Designing a nanobody against ferrous iron transport protein A

This site on bacterial ferrous iron transport protein A poses a mixed chemical problem. Hydrophobic side chains on its helices lie among acidic ones, next to a strand with exposed backbone groups, so a binder has to cover nonpolar surface while accommodating polar atoms that would otherwise be in water. Every structure and binding effect described here was predicted by computation, and none was measured in a laboratory.

Target sequence: MRNLTHGKLNTEYIIKAVETNDKELKEFLFTLGCYEGETVTIISILAENYVIAVKDARYSIDKDLAEVISI

Starting nanobody (VHH): QVQLQESGGGLVQPGGSLRLSCAASGSIGPIPYFGWYRQPPGKQREWVATILLKGSTAYADSVKGRFAISRDNAKNTVYLQMNDLKPEDTAVYYCNAKEGDVESWGQGTQVTVSS

A model of the two together, with the target as the first chain:
Amino acid sequence: MRNLTHGKLNTEYIIKAVETNDKELKEFLFTLGCYEGETVTIISILAENYVIAVKDARYSIDKDLAEVISI
Amino acid sequence: QVQLQESGGGLVQPGGSLRLSCAASGSIGPIPYFGWYRQPPGKQREWVATILLKGSTAYADSVKGRFAISRDNAKNTVYLQMNDLKPEDTAVYYCNAKEGDVESWGQGTQVTVSS
């Protein structure tokens, strides 16, 4: 039950699943490259916002989105 | 069927602020997905920020900490507060909404950051 909010900074993780029944949320994360088998790295955390690196791009996602990314 | 109307663009000096608004009409209920995109001069349209129905947000790295997306569900309106504007933020900004399989776009509003 480990999700991205449990990850260490500057550590590469492989996404195991996107764990949500919210279709729009899951589809949105898919458009960023956040899906099973893809790698994700947390670059920084500020006020529960996670700057992540995925597919050579960086995004800032809030805690709610980070919580659904299983690692 | 959903119609989107942007407003709030304009000319601003570097370091300045603008607030964009986008009102949605023609929807039965609250819009599940709002996004802001922008198209800089001579470049492809790029994603800026997204807000979901329950308030979850995400931002492109280039605007993190400077832009804030928000929504008012009663008005079916999404906002983009843009602070500490830079010349690189110059673009036509487009509002985007998704409801089921239907995607809608506004006509765009020009933001110009220039000394």

Residues are numbered sequentially along each chain, without an antibody numbering scheme. In the starting model, binder Y33 in CDR1, W47 in the framework, and T50 and A58 in CDR2 gathered around target F28. Binder T57 and Y59, also in CDR2, made backbone hydrogen bonds to target D62 and S60.

Trial 1 tested Y33F, which was predicted to impair binding. The tyrosine had rested against target F28, whereas the phenylalanine variant could not be placed reliably. Only a hydroxyl had been removed, and it had no identified hydrogen bond to the target, so the contacts did not explain the loss.

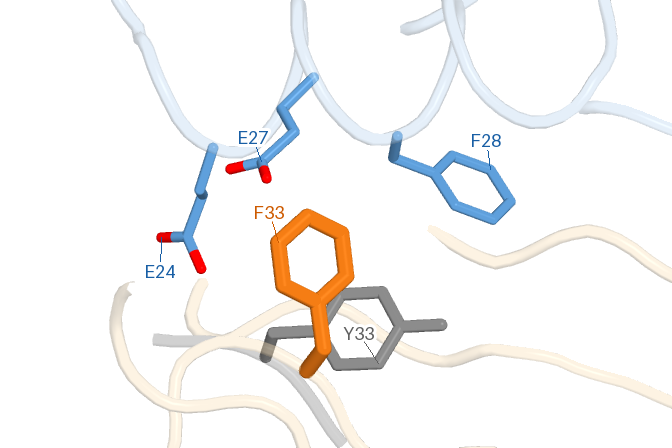
Y33F near target E24, E27 and F28, with the old side chain in gray, the new one in orange and target residues in blue. Throughout, dashed lines are the polar contacts of just the one model drawn; the text follows the consensus of the predictions, so the two can differ.

In trial 2, Y33E lowered predicted affinity. The ring that met target F28 gave way to a carboxylate, and no dependable binding geometry emerged. Repulsion from nearby target E24 was a plausible cause.

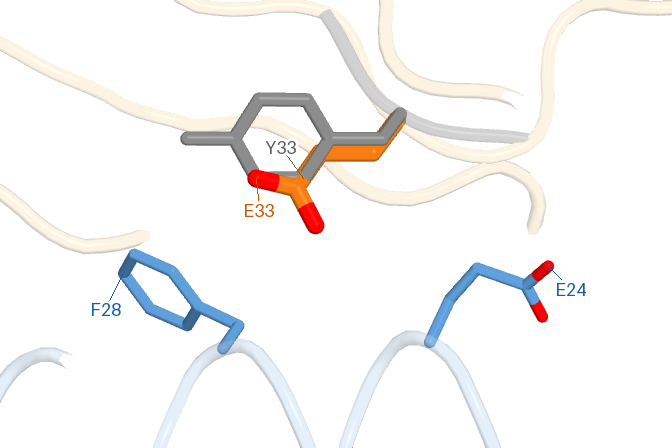
Y33E laid onto the earlier design's pose, with target E24 and F28.

With A58M in trial 3, the modelled interface deteriorated. The alanine methyl had sat against target F28 and I61, and the methionine variant had no well-defined placement. A hydrophobic residue suited those neighbors in principle, but this one may have been too long for the space.

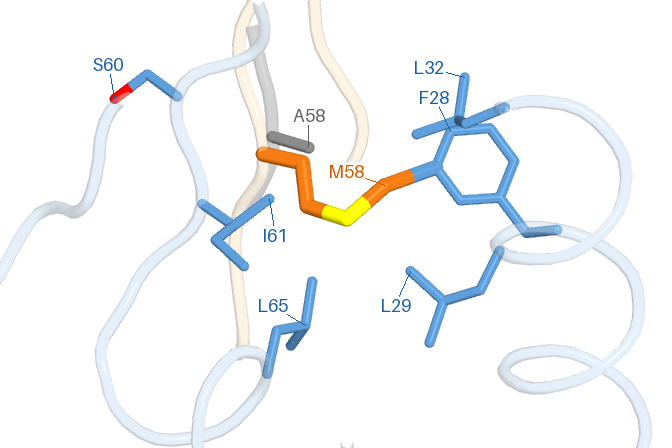
A58M among target F28, L29, L32, I61 and L65.

Trial 4 introduced S56R in CDR2, a mutation predicted to be harmful. Serine had touched target L65, and with arginine the complex became uncertain. Although target D62 and D64 offered negative charge nearby, a long charged side chain may have fitted poorly beside the leucine. The starting design remained the current lead.

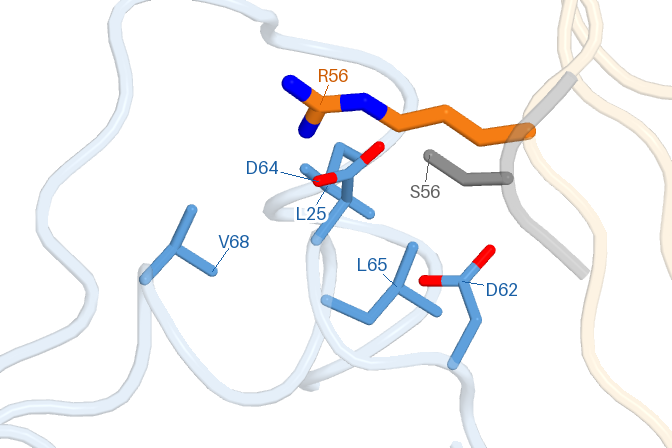
S56R with target L25, D62, D64 and L65.

In trial 5, T57Y raised predicted affinity sharply. Tyrosine preserved the backbone hydrogen bonds that threonine had made with target D62, while also lying against that residue and forming a hydrogen bond to target N49. The longer side chain apparently reached a polar partner beyond the range of threonine without disturbing the main chain. This variant became the current lead.

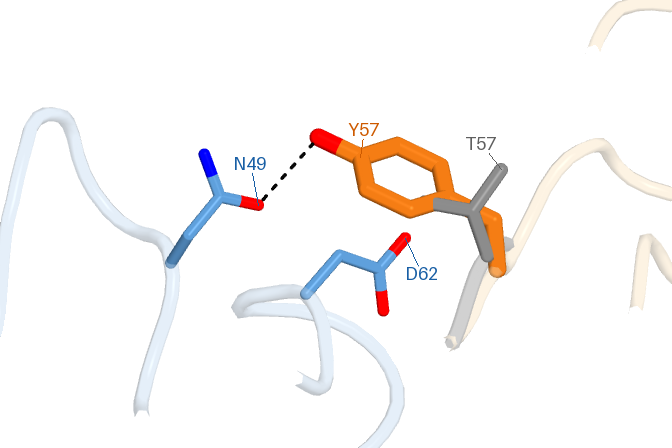
T57Y beside target N49 and D62.

Trial 6 added A58V to that lead, and predicted affinity fell steeply. In place of alanine's contacts with target F28 and I61, there was no trustworthy arrangement to inspect. Valine branches close to the backbone and might have crowded the interface as it then stood, but the contacts could not establish this.

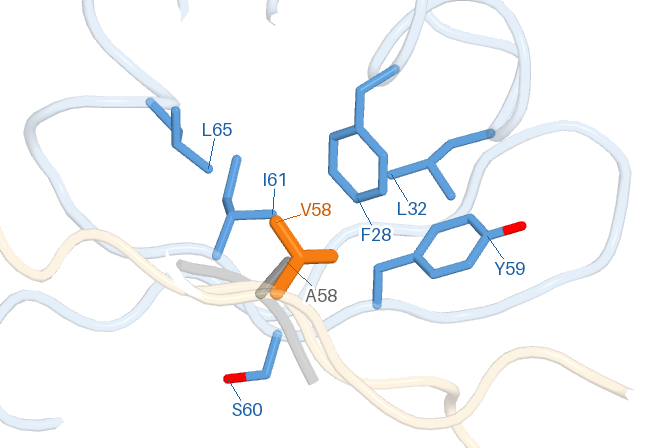
A58V with target F28, L32, Y59, S60, I61 and L65.

T50Y, in trial 7, was predicted to impair binding severely. Threonine had been one of the binder residues surrounding target F28, and the tyrosine variant found no convincing fit. A large ring probably needed more room than this position offered.

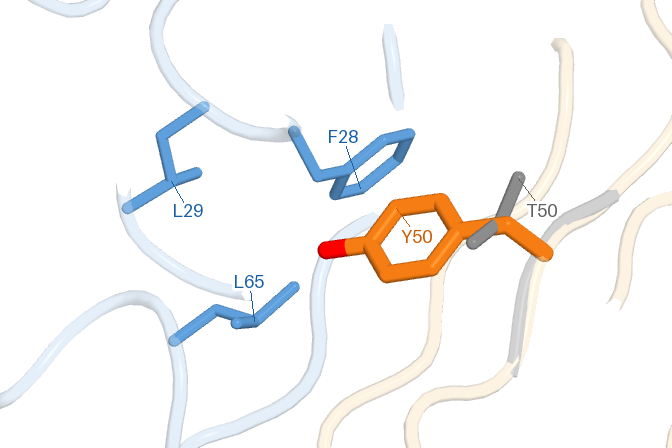
T50Y laid onto the earlier design's pose, with target F28, L29 and L65.

Trial 8 combined S56Y with the reversion Y57T, and the modelled interface deteriorated greatly. The lead had used S56 to touch target L65 and Y57 to engage target N49 and D62; the variant's position was unresolved. Undoing the gain from trial 5 probably contributed, and a tyrosine one position earlier did not compensate. The effect of S56Y alone remained unknown.

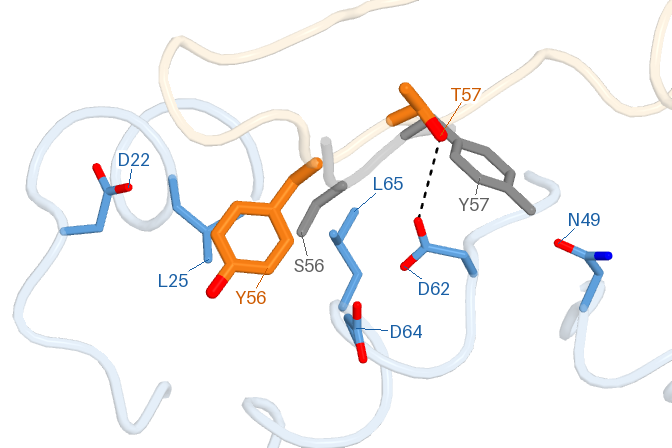
S56Y and Y57T near target L25, N49, D62, D64 and L65.

Pairing Y33F with the CDR2 mutation L52I in trial 9 gave much lower predicted affinity. The original residues had contacted target F28 and L25, respectively, and no reliable contacts could be assigned to their replacements. Y33F had already been unfavorable alone, so the result said little about moving the branch point at position 52.

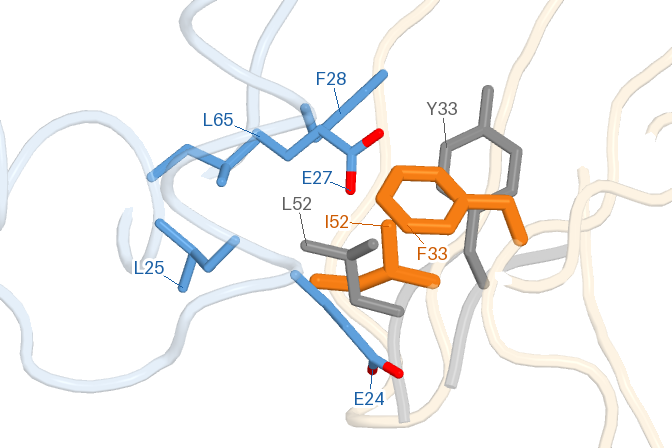
Y33F and L52I with target E24, L25, E27, F28 and L65.

In trial 10, Y33F together with T50R was predicted to be very harmful. Both mutations altered residues that had bordered target F28, and the model no longer settled on a clear complex. Burying arginine's charge there could have been costly, although its effect could not be separated from that of Y33F.

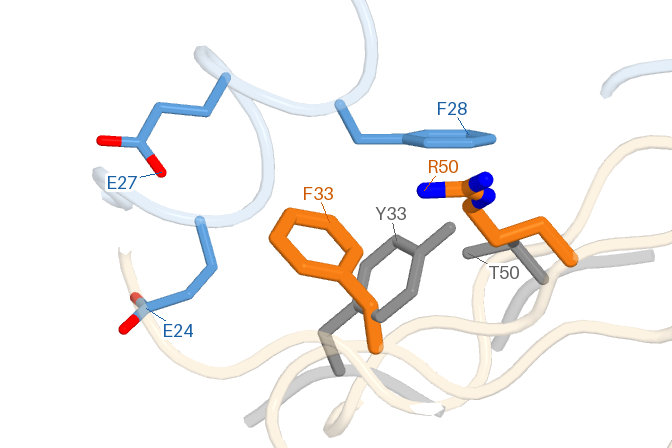
Y33F and T50R near target E24, E27 and F28.

Trial 11 tested Y57G, and predicted affinity dropped far below that of the current lead. The variant could not be positioned with confidence. Glycine could in principle have kept the backbone bonds to target D62, but it had no side chain to reach target N49, and its flexibility may have loosened this stretch of CDR2.

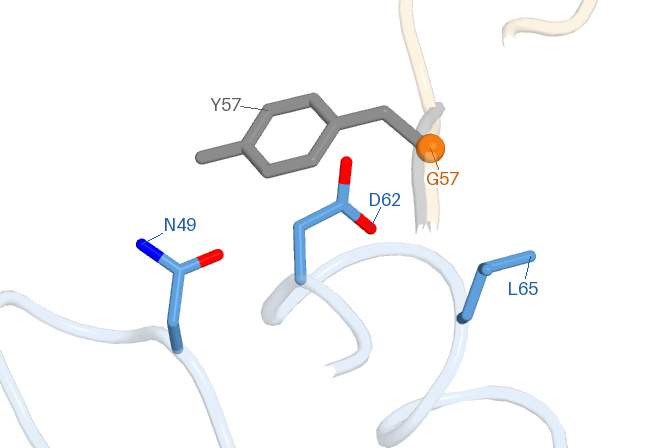
Y57G with target N49, D62 and L65.

Trial 12 returned to Y33F alone, now in the presence of Y57, and it was predicted to impair binding strongly. The contact with target F28 again gave way to an uncertain complex. This mutation was therefore enough to cause a large loss without its partners from trials 9 and 10.

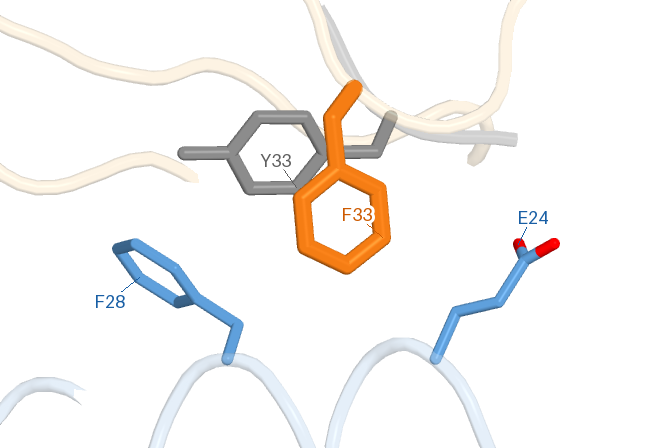
Y33F beside target E24 and F28.

In trial 13, Y33R was predicted to improve binding. Arginine lay against target F28 as tyrosine had, showing that this contact did not require an aromatic residue. Its positive charge may have suited the neighborhood of target E24 and E27, though it formed no salt bridge in this model. R33 joined Y57 in the current lead.

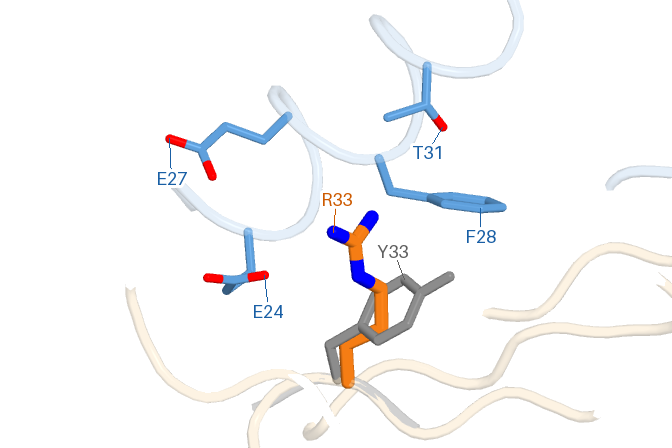
Y33R with target E24, E27, F28 and T31.

Y57F followed in trial 14, and predicted affinity was much lower. Phenylalanine retained the packing against target N49 and D62 seen in the current lead, along with the backbone bonds to D62, but lost the hydrogen bond to N49. Because the two side chains differ only by a hydroxyl, this comparison pointed to that bond as a major part of tyrosine's value.

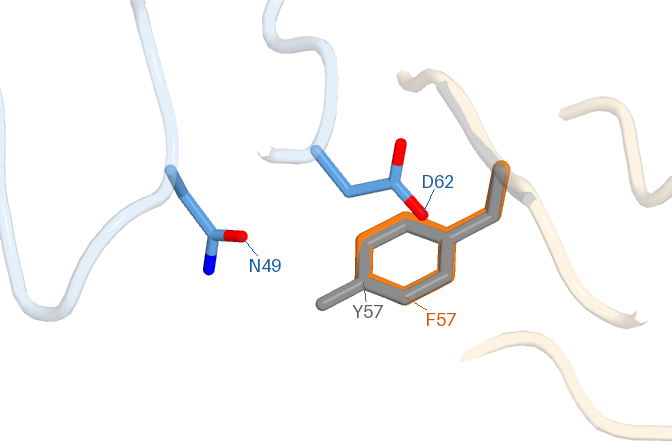
Y57F beside target N49 and D62.

Trial 15 made two CDR2 mutations, L52F and Y59L, and the modelled interface improved. Leucine at position 52 had by then been touching target L25 and F28; phenylalanine kept both and extended to E24. Binder L59 maintained the backbone hydrogen bond to target S60. Elsewhere, CDR3 engaged target E24 through a salt bridge from K98 and a backbone hydrogen bond from G100, and binder S56 reached target D64. Binder A58 lost contact with target I61, as did binder K64 with target S60.

These scattered changes suggested that the nanobody had shifted toward the helix bearing target E24. The broader ring of F52 was a plausible cause, but neither mutation was tested alone. Both were carried forward.

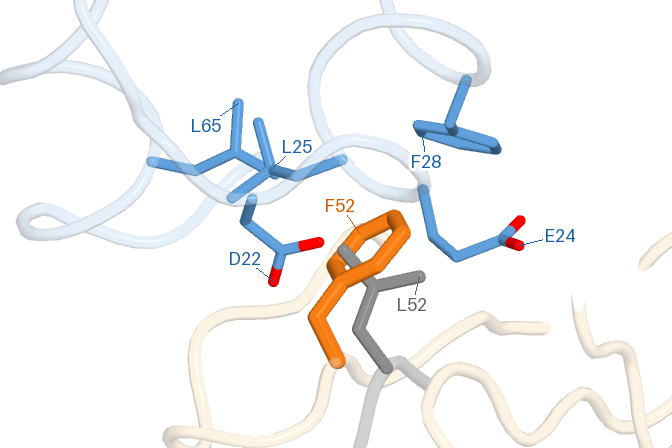
L52F among target D22, E24, L25, F28 and L65.

With R33W in trial 16, predicted affinity fell heavily. Arginine had contacted target E24 and F28, whereas tryptophan touched only E24, and the bond from binder G100 to E24 disappeared. A rigid, bulky, uncharged ring seemed a poor match for this acidic edge of the site.

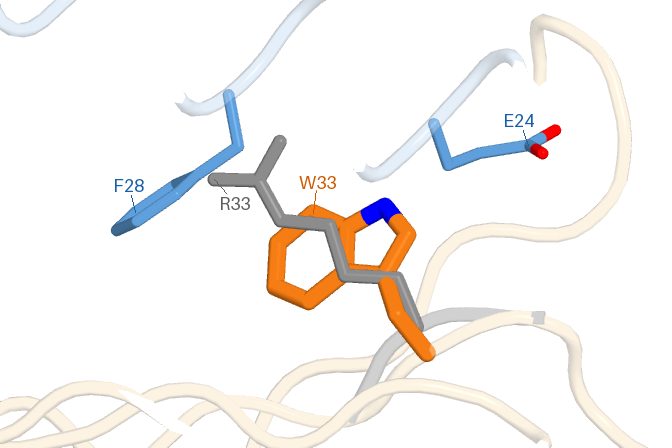
R33W near target E24 and F28.

Trial 17 tried A58V on the current lead, and predicted affinity rose. Alanine had been touching only target F28, while valine reached target Y59 and I61 as well. Binder R33 gained a salt bridge to target E24, although the contacts from binder S56 to target D64 and from binder G100 to target E24 were lost. V58 was kept.

The same mutation had been predicted to be very harmful in trial 6, before Y33R, L52F and Y59L were present. Those changes may have opened space for valine, consistent with alanine's loss of contact with target I61 in trial 15. The preferred size at this position evidently depended on the rest of the interface.

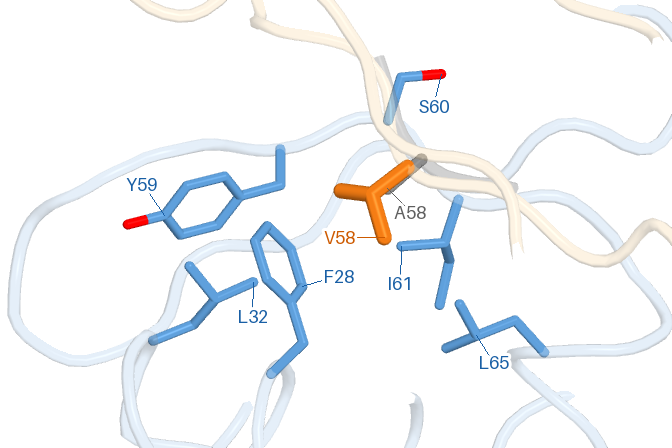
A58V with target F28, L32, Y59, S60, I61 and L65.

R33K, in trial 18, was predicted to be harmless, leaving binding about unchanged. Lysine still touched target E24 but lacked arginine's salt bridge and its contact with target F28. Neither interaction therefore appeared essential, and loss of the F28 contact alone was unlikely to explain the tryptophan result. Positive charge near the target's glutamates may have been sufficient. The current lead retained R33.

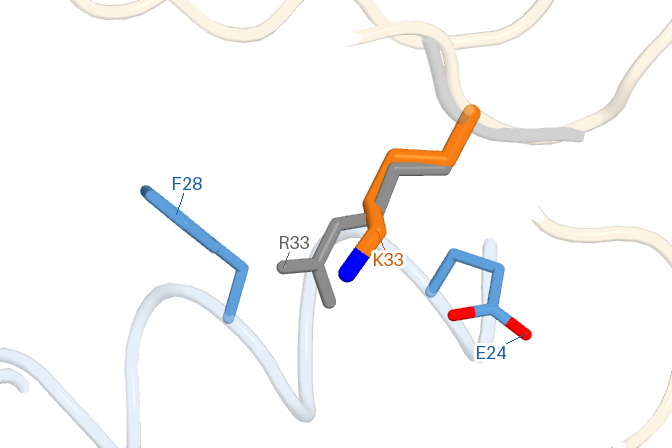
R33K beside target E24 and F28.

Trial 19 combined V58T and L59A, which were predicted to impair binding greatly. The lead's packing against target F28, Y59 and I61 and its backbone bond to target S60 gave way to a poorly defined complex. Threonine resembles valine in shape but would have brought a hydroxyl into hydrophobic surroundings, while alanine removed most of the neighboring side chain. Either or both could have been responsible.

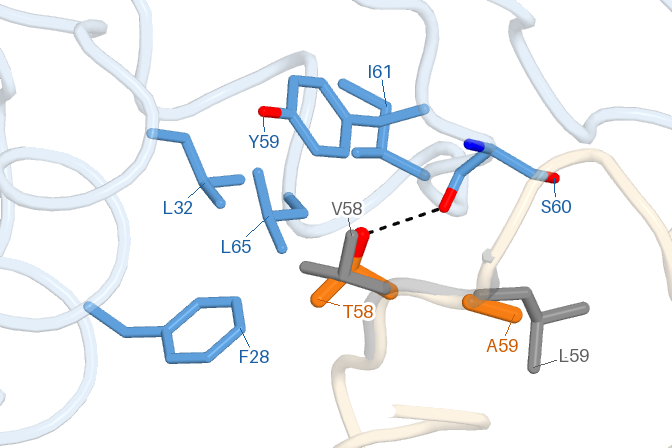
V58T and L59A near target F28, L32, Y59, S60 and I61.

The best design overall was the one from trial 17, carrying Y33R, L52F, T57Y, A58V and Y59L. Its predicted affinity was far higher than that of the starting nanobody, and its interface was modelled with confidence.

Final sequence: QVQLQESGGGLVQPGGSLRLSCAASGSIGPIPRFGWYRQPPGKQREWVATIFLKGSYVLADSVKGRFAISRDNAKNTVYLQMNDLKPEDTAVYYCNAKEGDVESWGQGTQVTVSS

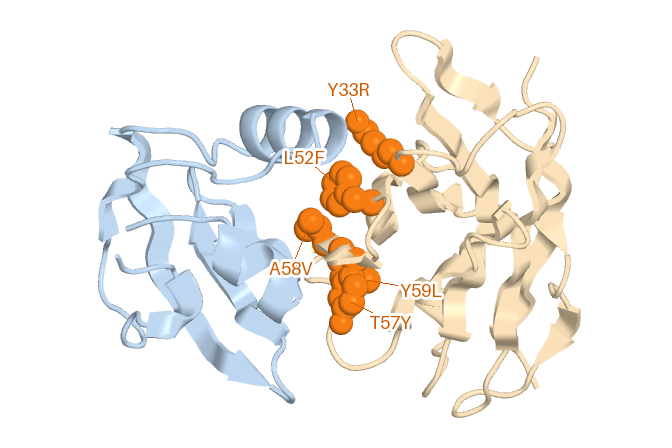
The whole final complex, with the target in pale blue, the binder in pale orange and side chains that differ from the start as orange spheres.

Taken together, the predictions favored a binder that enclosed target F28 closely, using R33, W47, T50, F52 and V58. Position 58 suited a compact hydrophobic residue, with valine preferred to alanine only after other changes had been made. Methionine there and tyrosine at position 50 were unfavorable where tested. Phenylalanine at position 52, introduced together with L59, spanned target E24, L25 and F28.

Along the target strand, the favored design kept backbone hydrogen bonds from binder positions 57 and 59 to target D62 and S60. Position 57 called for tyrosine, whose hydroxyl reached target N49, over threonine, phenylalanine or glycine. Beside it, serine at position 56 fared better than arginine. Framework residues D61 and K64 also touched target R58 and V51, but, like W47, they were never varied.

At the acidic helix, the predictions favored arginine or lysine at binder position 33, with binder K98 pairing with target E24 and E27 in the final model. Tyrosine was workable at position 33, while glutamate, phenylalanine and tryptophan were predicted to impair binding and were the side chains to avoid there.